User: My target is a B box-type domain-containing protein from Thermoprotei: MGKKNAKCEICEELEAVHICKICGRCVCSEHFNAKRRICVVCEESLCEICRKYLAIGSCTKCGRIVCEKCSRQLDPVRLVCILCYGK

My starting nanobody is: EVQLVESGGGVVQPGRSLRLSCAASGFLSRIYKMHWVRQAPGKGLEWIGNILGNRYIKYNPSLKSLVTISRDDSTNTLYLQMNSLRAEDTAIYYCARSTYYYDSDGYYYEIDSWGKGTLVTVSS

Predicted starting complex, target first:
Amino acid sequence: MGKKNAKCEICEELEAVHICKICGRCVCSEHFNAKRRICVVCEESLCEICRKYLAIGSCTKCGRIVCEKCSRQLDPVRLVCILCYGK
Amino acid sequence: EVQLVESGGGVVQPGRSLRLSCAASGFLSRIYKMHWVRQAPGKGLEWIGNILGNRYIKYNPSLKSLVTISRDDSTNTLYLQMNSLRAEDTAIYYCARSTYYYDSDGYYYEIDSWGKGTLVTVSS
Repeated sequence: MGKKNAKCEICEELEAVHICKICGRCVCSEHFNAKRRICVVCEESLCEICRKYLAIGSCTKCGRIVCEKCSRQLDPVRLVCILCYGK
Repeated sequence: EVQLVESGGGVVQPGRSLRLSCAASGFLSRIYKMHWVRQAPGKGLEWIGNILGNRYIKYNPSLKSLVTISRDDSTNTLYLQMNSLRAEDTAIYYCARSTYYYDSDGYYYEIDSWGKGTLVTVSS
């Protein structure tokens, strides 16, 4: 009876040995930030203003990726960050 | 709502290049594994490759020399660059989003959203 090896959800090459506390992905040590206990994709996708929550989109004015709390929806398509809002 | 809209298909001559686009809306595409898949007439689905974030890219080994996958954060759009097109590249090209889910047997990939596709016809 063979045991299925869980591969890293990011690289699909190495054994998954960590679980990201934000997204739940199982990842290898090369794609995991042990201090923050999150995978590299989540780390790279955190809101650039607060660094606490995942971004939900990009600011149409400055290009920062930002979470819901650090942004305002201008219309169904456009998002602006709190640093650019009203400018 | 989650939407994926492919564009850029059409009729092209063999040997030419073509860039397809997949506009994603309702979600931030960089945090999902996003795929390009094609289906030639009368055939099954053929996986082309995927991208996660901006730098975790994998390709079907048989197509690796002919295609490039990329994405643009500012427009939330994926791209498929295809070079040296051949008649066998005639297909409907789809972009797709996958997620993982967990059950008692482990983790699984599942495609949870598909675009409607864009037709590429390569003919002389």

How does it sit on the target?

Reply: All structures and outcomes here are computed predictions, plausible but unmeasured. Numbering is sequential along each chain, with no antibody scheme.

In CDR1, L28 rests on target A55 and I56, R30 hydrogen-bonds to target E44 and S45, I31's backbone bonds to target R25, and K33 pairs with target E12. In CDR2, L52 and Y56 cover a largely hydrophobic patch around target I10 and V41, while R55 and K58 form salt bridges with target E44 and E13. CDR3's Y100 and Y107 meet target E9 and C26, and framework D73 reaches target S58.

User: Does the binder mutation I31→L favour or disfavour binding?

Reply: It strongly favours predicted binding. Leucine keeps the backbone hydrogen bond to target R25 and adds packing against target L54, while binder Y56 gains a hydrogen bond to target E44. Branching farther from the backbone probably fits this spot better. This mutant becomes the reference, the design that subsequent mutations are made on and compared with.

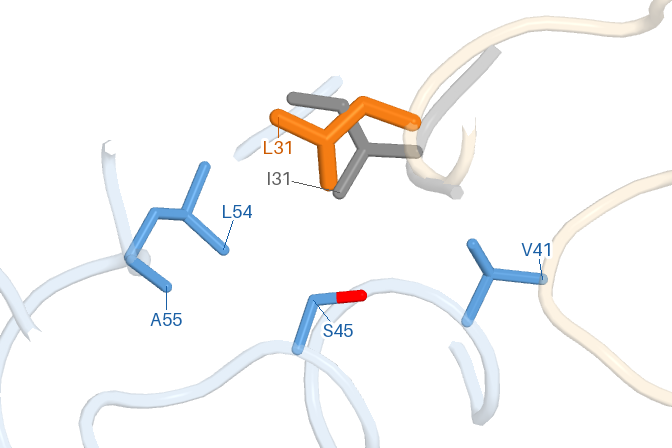
I31→L beside target V41, S45, L54 and A55, with the old side chain gray, the new one orange and target residues blue. Only one of the repeated predictions is pictured each time, with dashes for its possible hydrogen bonds; the description keeps to bonds found in a majority of the models.

User: Up, down or flat: binding after R30→K?

Reply: Flat, in the prediction. Lysine keeps the hydrogen bond to target E44's backbone and the contact with target I65, though it now lies against target S45 without bonding to it. Another long, positive side chain seems an adequate substitute. The reference keeps R30.

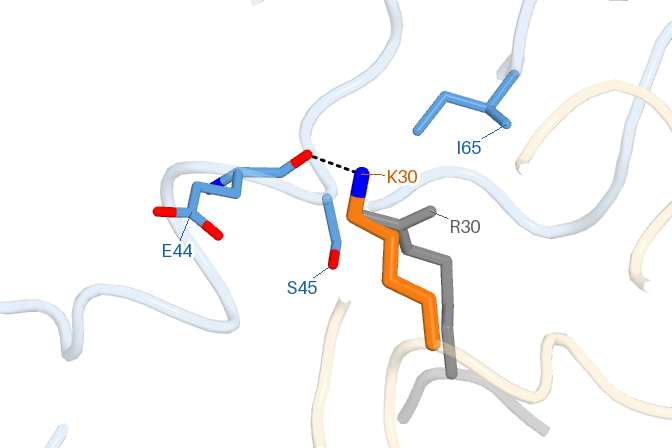
R30→K beside target E44, S45 and I65.

User: Is binding better after R30→T, or not?

Reply: No, it is predicted to be much worse. Threonine bonds to target S45 but loses target E44 and I65, and binder L52 and Y56 also shed some packing. It is probably too short to span the surface that arginine and lysine reach.

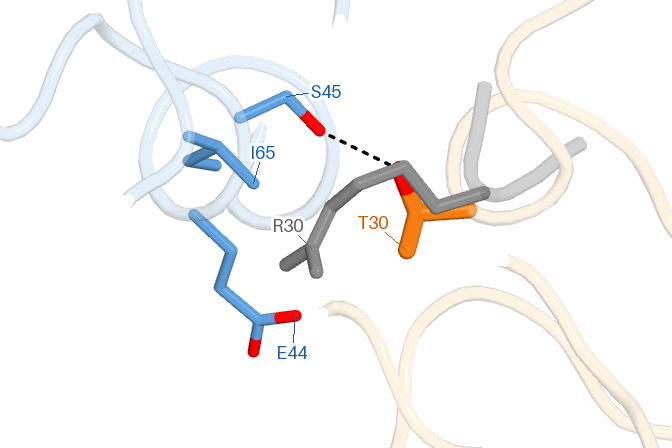
R30→T beside target E44, S45 and I65.

User: Relative to the reference, would R30→A/Y56→R/Y107→L raise or lower binding?

Reply: Lower it sharply, most likely. The mutant has no reliable modelled placement. In the reference, R30 bonds to target E44 and S45, Y56 covers the hydrophobic patch, and Y107 bonds to target K7's backbone. Any of these replacements could do harm, and their effects cannot be separated.

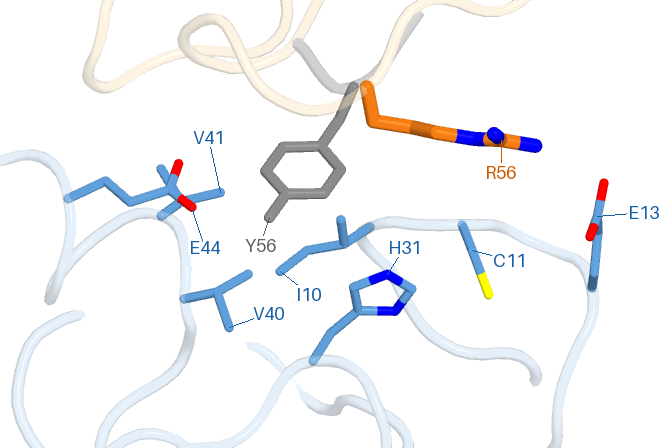
Y56→R laid onto the reference pose, near target I10, H31, V40, V41 and E44.

User: Does L52→T favour or disfavour binding?

Reply: It strongly disfavours predicted binding. Leucine touches target I10, R25 and V41, whereas threonine reaches only I10. Binder Y56 also loses target V41, and binder K58 its bond to target C11. The smaller, more polar residue probably leaves the patch underfilled.

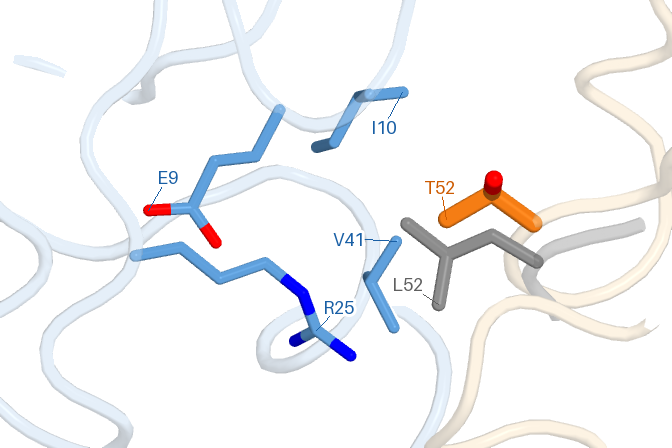
L52→T among target E9, I10, R25 and V41.

User: Does binding go up, down or stay flat after L31→E?

Reply: Far down, by prediction, and the binder cannot be placed with confidence. A likely reason is that glutamate puts a charge where leucine meets the nonpolar side chain of target L54.

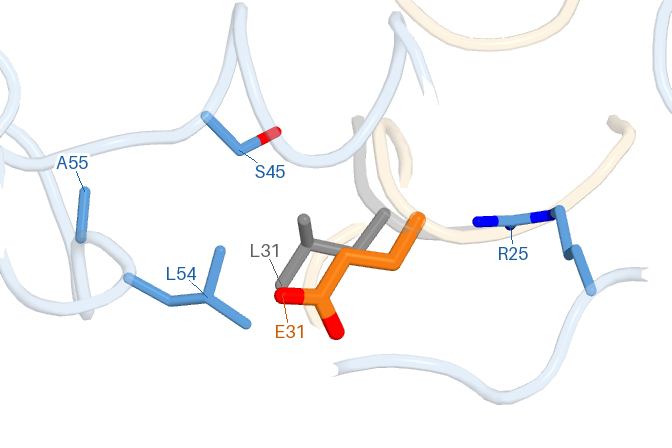
L31→E near target R25, S45, L54 and A55.

User: Is binding better after K33→H/Y107→S/Y109→T?

Reply: No, it is expected to be much worse, with no dependable pose. Histidine is shorter than lysine and mostly neutral, so it may forfeit the salt bridge to target E12. Serine lacks the ring that lies against target M1, A6 and K7, while binder Y109 has no stable contact in the reference. No single mutation can be blamed.

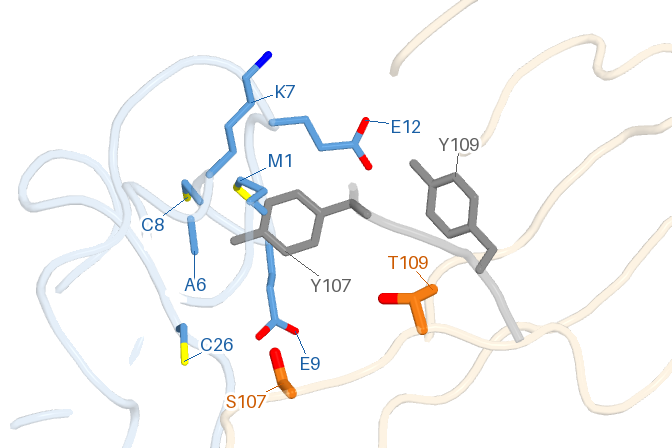
Y107→S/Y109→T laid onto the reference pose, near target M1, A6, K7, E9 and E12.

User: Would you expect Y56→F/Y102→Q/S104→T to raise or lower binding?

Reply: Raise it, most likely. Phenylalanine keeps the ring against target I10, H31, V40 and V41, giving up the hydrogen bond to target E44. Binder position 102 shifts from target M1 to K3, and T104 grazes that same lysine, where serine has no lasting contact. These small changes do not clearly explain the gain. All three carry forward in the new reference.

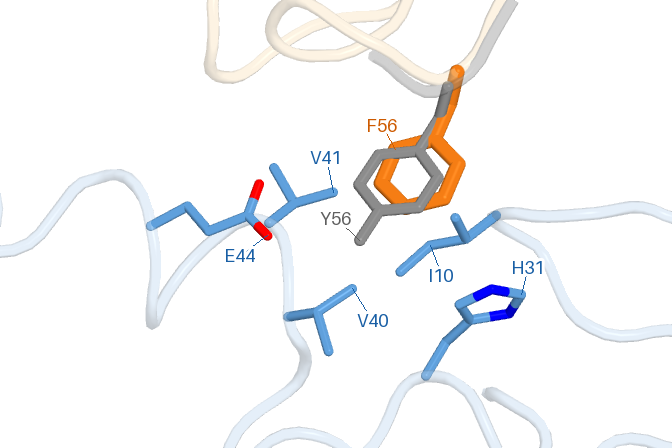
Y56→F against target I10, H31, V40, V41 and E44.

User: Is Y100→S favourable or unfavourable for binding?

Reply: Neither, as modelled. Tyrosine's packing against target E9 gives way to a serine hydrogen bond with it, and binder Y107 now leans on that glutamate too. The exchange appears roughly even, and the reference stays.

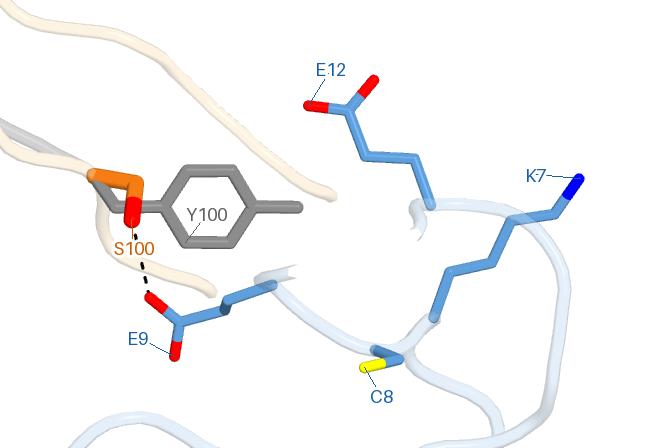
Y100→S near target K7, C8, E9 and E12.

User: Up, down or flat after Y100→S/Y101→N/Q102→Y?

Reply: Up, in the prediction. S100 again trades packing for a hydrogen bond to target E9. The restored Y102 leaves target K3, bonds to target E9 and lies against both it and target C26. Binder position 101 makes no stable contact either way. Shared bonding to the glutamate may help, but since Y100→S alone is neutral, the gain seems to need one or both accompanying mutations. This mutant is now the reference.

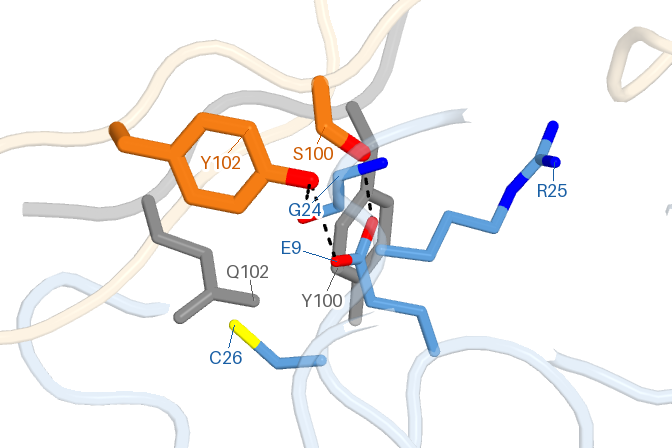
Q102→Y/Y100→S near target E9, G24, R25 and C26, with the old binder laid onto the new pose.

User: Does F56→V make binding better, or not?

Reply: No, predicted binding is much worse. Valine retains target I10 but loses target H31, V40 and V41. Being hydrophobic is apparently not enough here without the reach and breadth of a ring.

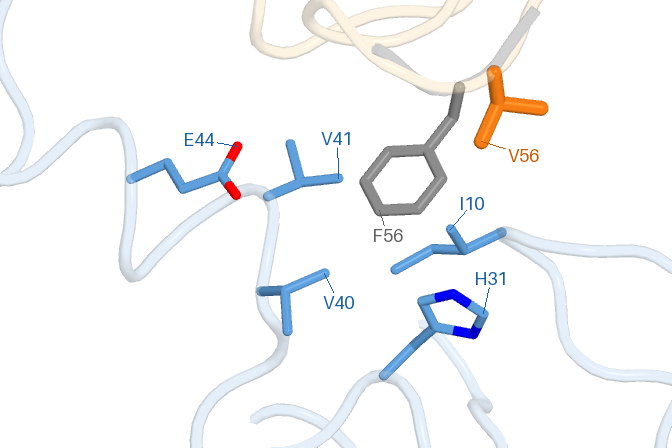
F56→V beside target I10, H31, V40, V41 and E44.

User: Against the reference, would L31→G/Y102→Q/Y107→F raise or lower binding?

Reply: It is expected to lower it greatly. Glycine keeps the backbone bond to target R25 but has no side chain for target L54. Glutamine leaves target E9 and C26 for A6 and K7. Phenylalanine still lies along that target loop, without tyrosine's bond to the K7 backbone. Each loss may contribute.

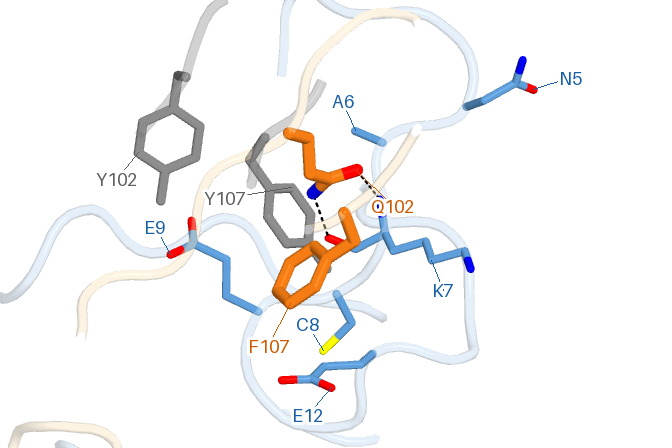
Y107→F/Y102→Q near target A6, K7, E9 and E12, with the old binder laid onto the new pose.

User: Does Y107→W favour or disfavour binding?

Reply: It does neither in the prediction. Tryptophan preserves the bond to target K7's backbone and the packing against target E9, while exchanging target N5 for E12. Either aromatic hydrogen-bond donor seems to serve. The reference keeps Y107.

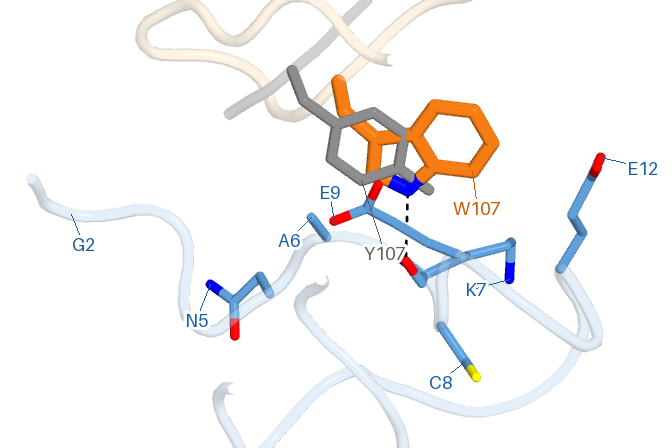
Y107→W beside target N5, K7, E9 and E12.

User: And binding after Y108→S: up, down or flat?

Reply: Flat, as computed. Tyrosine only brushes target G2, and serine makes no persistent contact. Binder S100 and Y102 lose their hydrogen bonds to target E9 at no evident cost, which cautions against treating those bonds as essential. The reference is unchanged.

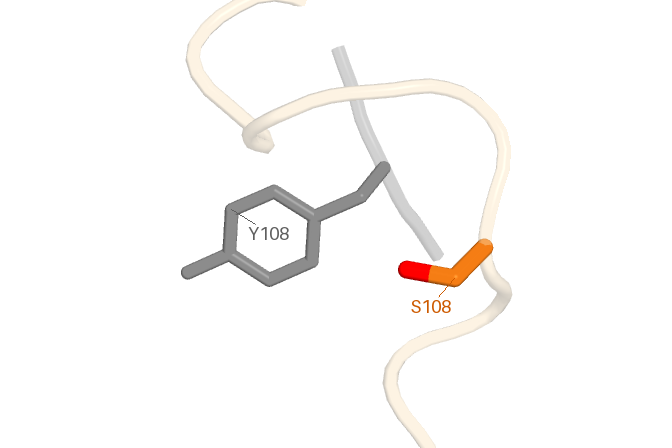
Y108→S, with the old binder laid onto the new pose and no target residue close enough to draw.

User: Is binding any better with L52→D?

Reply: No, it is predicted to be far worse. Aspartate forms a salt bridge with target R25 but gives up leucine's packing against target I10, R25 and V41. As with threonine, lost nonpolar coverage is the likely cost, and the charge pair does not appear to repay it.

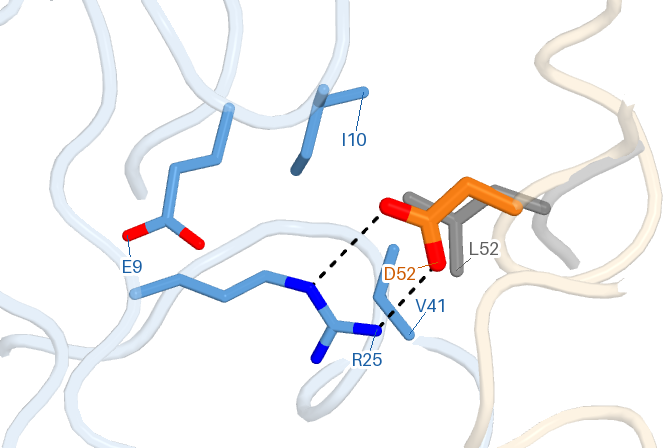
L52→D among target E9, I10, R25 and V41.

User: Should L31→Q/L52→Y/K58→I raise or lower binding?

Reply: Lower it substantially, most likely. No trustworthy pose emerges, so the reasons are conjecture. Glutamine brings polarity beside target L54, tyrosine may crowd the space between target I10 and V41, and isoleucine cannot make lysine's side-chain bonds to target C11 and E13.

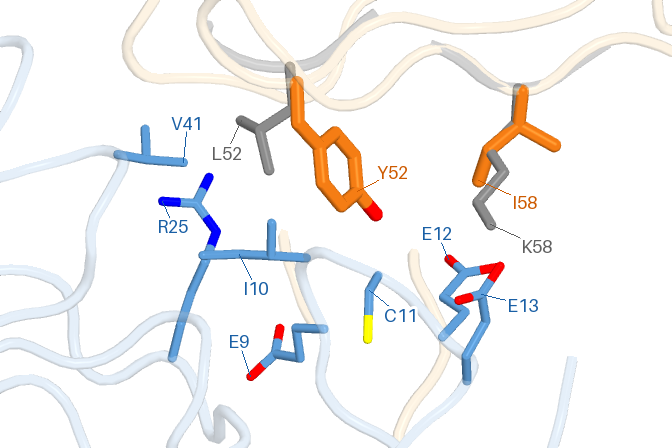
L52→Y/K58→I laid onto the reference pose, near target I10, C11, E13, R25 and V41.

User: Does the reversal F56→Y favour or disfavour binding?

Reply: Neither, by prediction. The ring covers the same patch, and the hydroxyl regains its hydrogen bond to target E44 without clear benefit. This suggests that the ring is what matters, and that Y56→F alone may not explain the earlier gain. F56 stays.

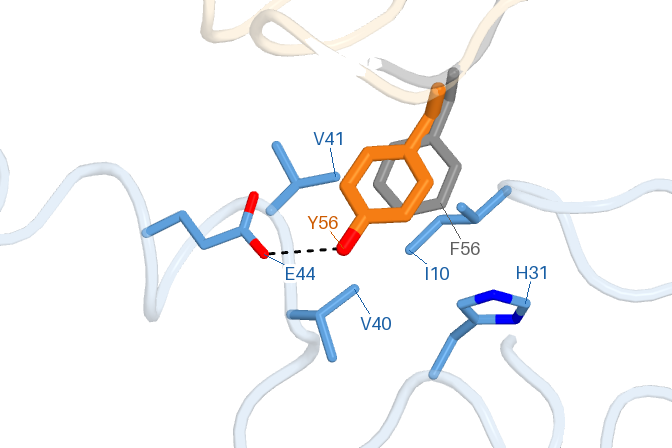
F56→Y against target I10, H31, V40, V41 and E44.

User: Up, down or flat with L31→I/R55→Y/K58→F?

Reply: Steeply down, as modelled, and the binder's placement is uncertain. Isoleucine is already the poorer residue at position 31, and the other mutations remove the positive charges that pair with target E44 and E13. Their separate shares are unknown.

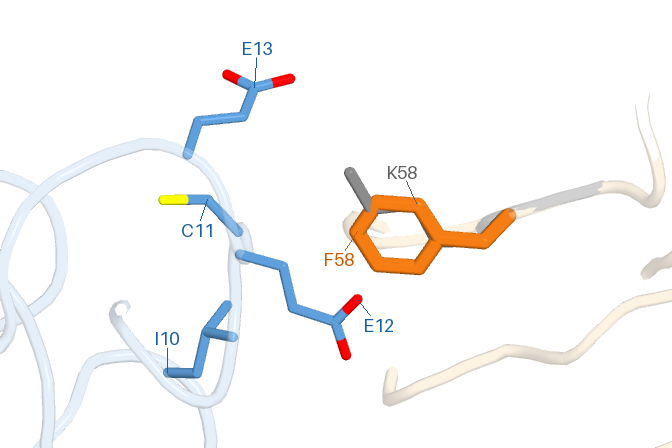
K58→F laid onto the reference pose, near target I10, C11, E12 and E13.

User: Is binding better after F56→P/G106→Y/Y107→L, or not?

Reply: No, it is expected to be much worse, and no convincing pose is found. Proline removes the aromatic ring from the hydrophobic patch. Tyrosine adds bulk where glycine skims target K3 and N5, and leucine's side chain cannot bond to target K7. Any or all could matter.

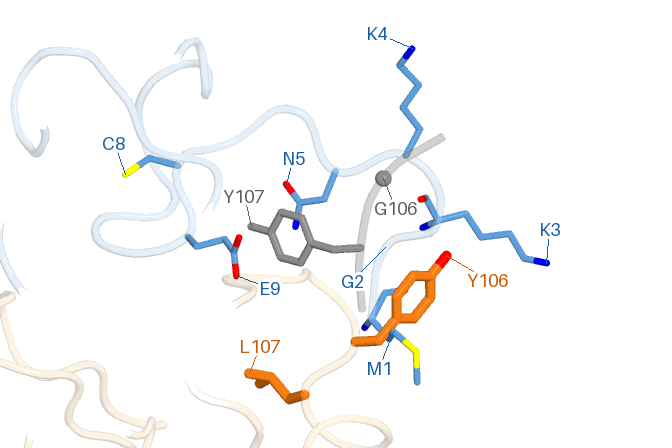
Y107→L/G106→Y laid onto the reference pose, near target K3, N5, C8 and E9.

User: Which design ranks best overall?

Reply: The current reference: EVQLVESGGGVVQPGRSLRLSCAASGFLSRLYKMHWVRQAPGKGLEWIGNILGNRFIKYNPSLKSLVTISRDDSTNTLYLQMNSLRAEDTAIYYCARSTSNYDTDGYYYEIDSWGKGTLVTVSS

It differs from the start by I31→L/Y56→F/Y100→S/Y101→N/S104→T, with position 102 back at tyrosine. Its predicted binding is far better than the start's, and its interface is modelled with confidence.

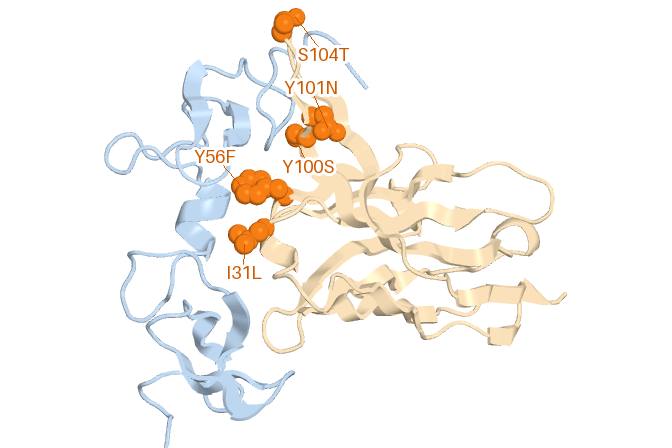
The whole final complex, with the target pale blue, the binder pale orange and side chains that differ from the start as orange spheres.

User: What does this target want from a binder?

Reply: The predictions favour well-fitted hydrophobic side chains: leucine at binder position 31 against target L54, leucine at 52 across target I10, R25 and V41, and phenylalanine or tyrosine at 56 over target I10, H31, V40 and V41. Binder position 30 suits a long arginine or lysine that reaches target E44 and I65.

They also support keeping binder K33, R55 and K58 opposite target E12, E44 and E13, although that evidence comes only from combined mutations. In CDR3, the favoured arrangement has S100 and Y102 beside target E9, and tyrosine or tryptophan at 107 bonding to target K7's backbone, while position 108 tolerates serine.

The predictions argue against isoleucine or glutamate at 31, short side chains at 30 or 56, and small polar residues at 52, even when one offers a salt bridge in exchange for packing.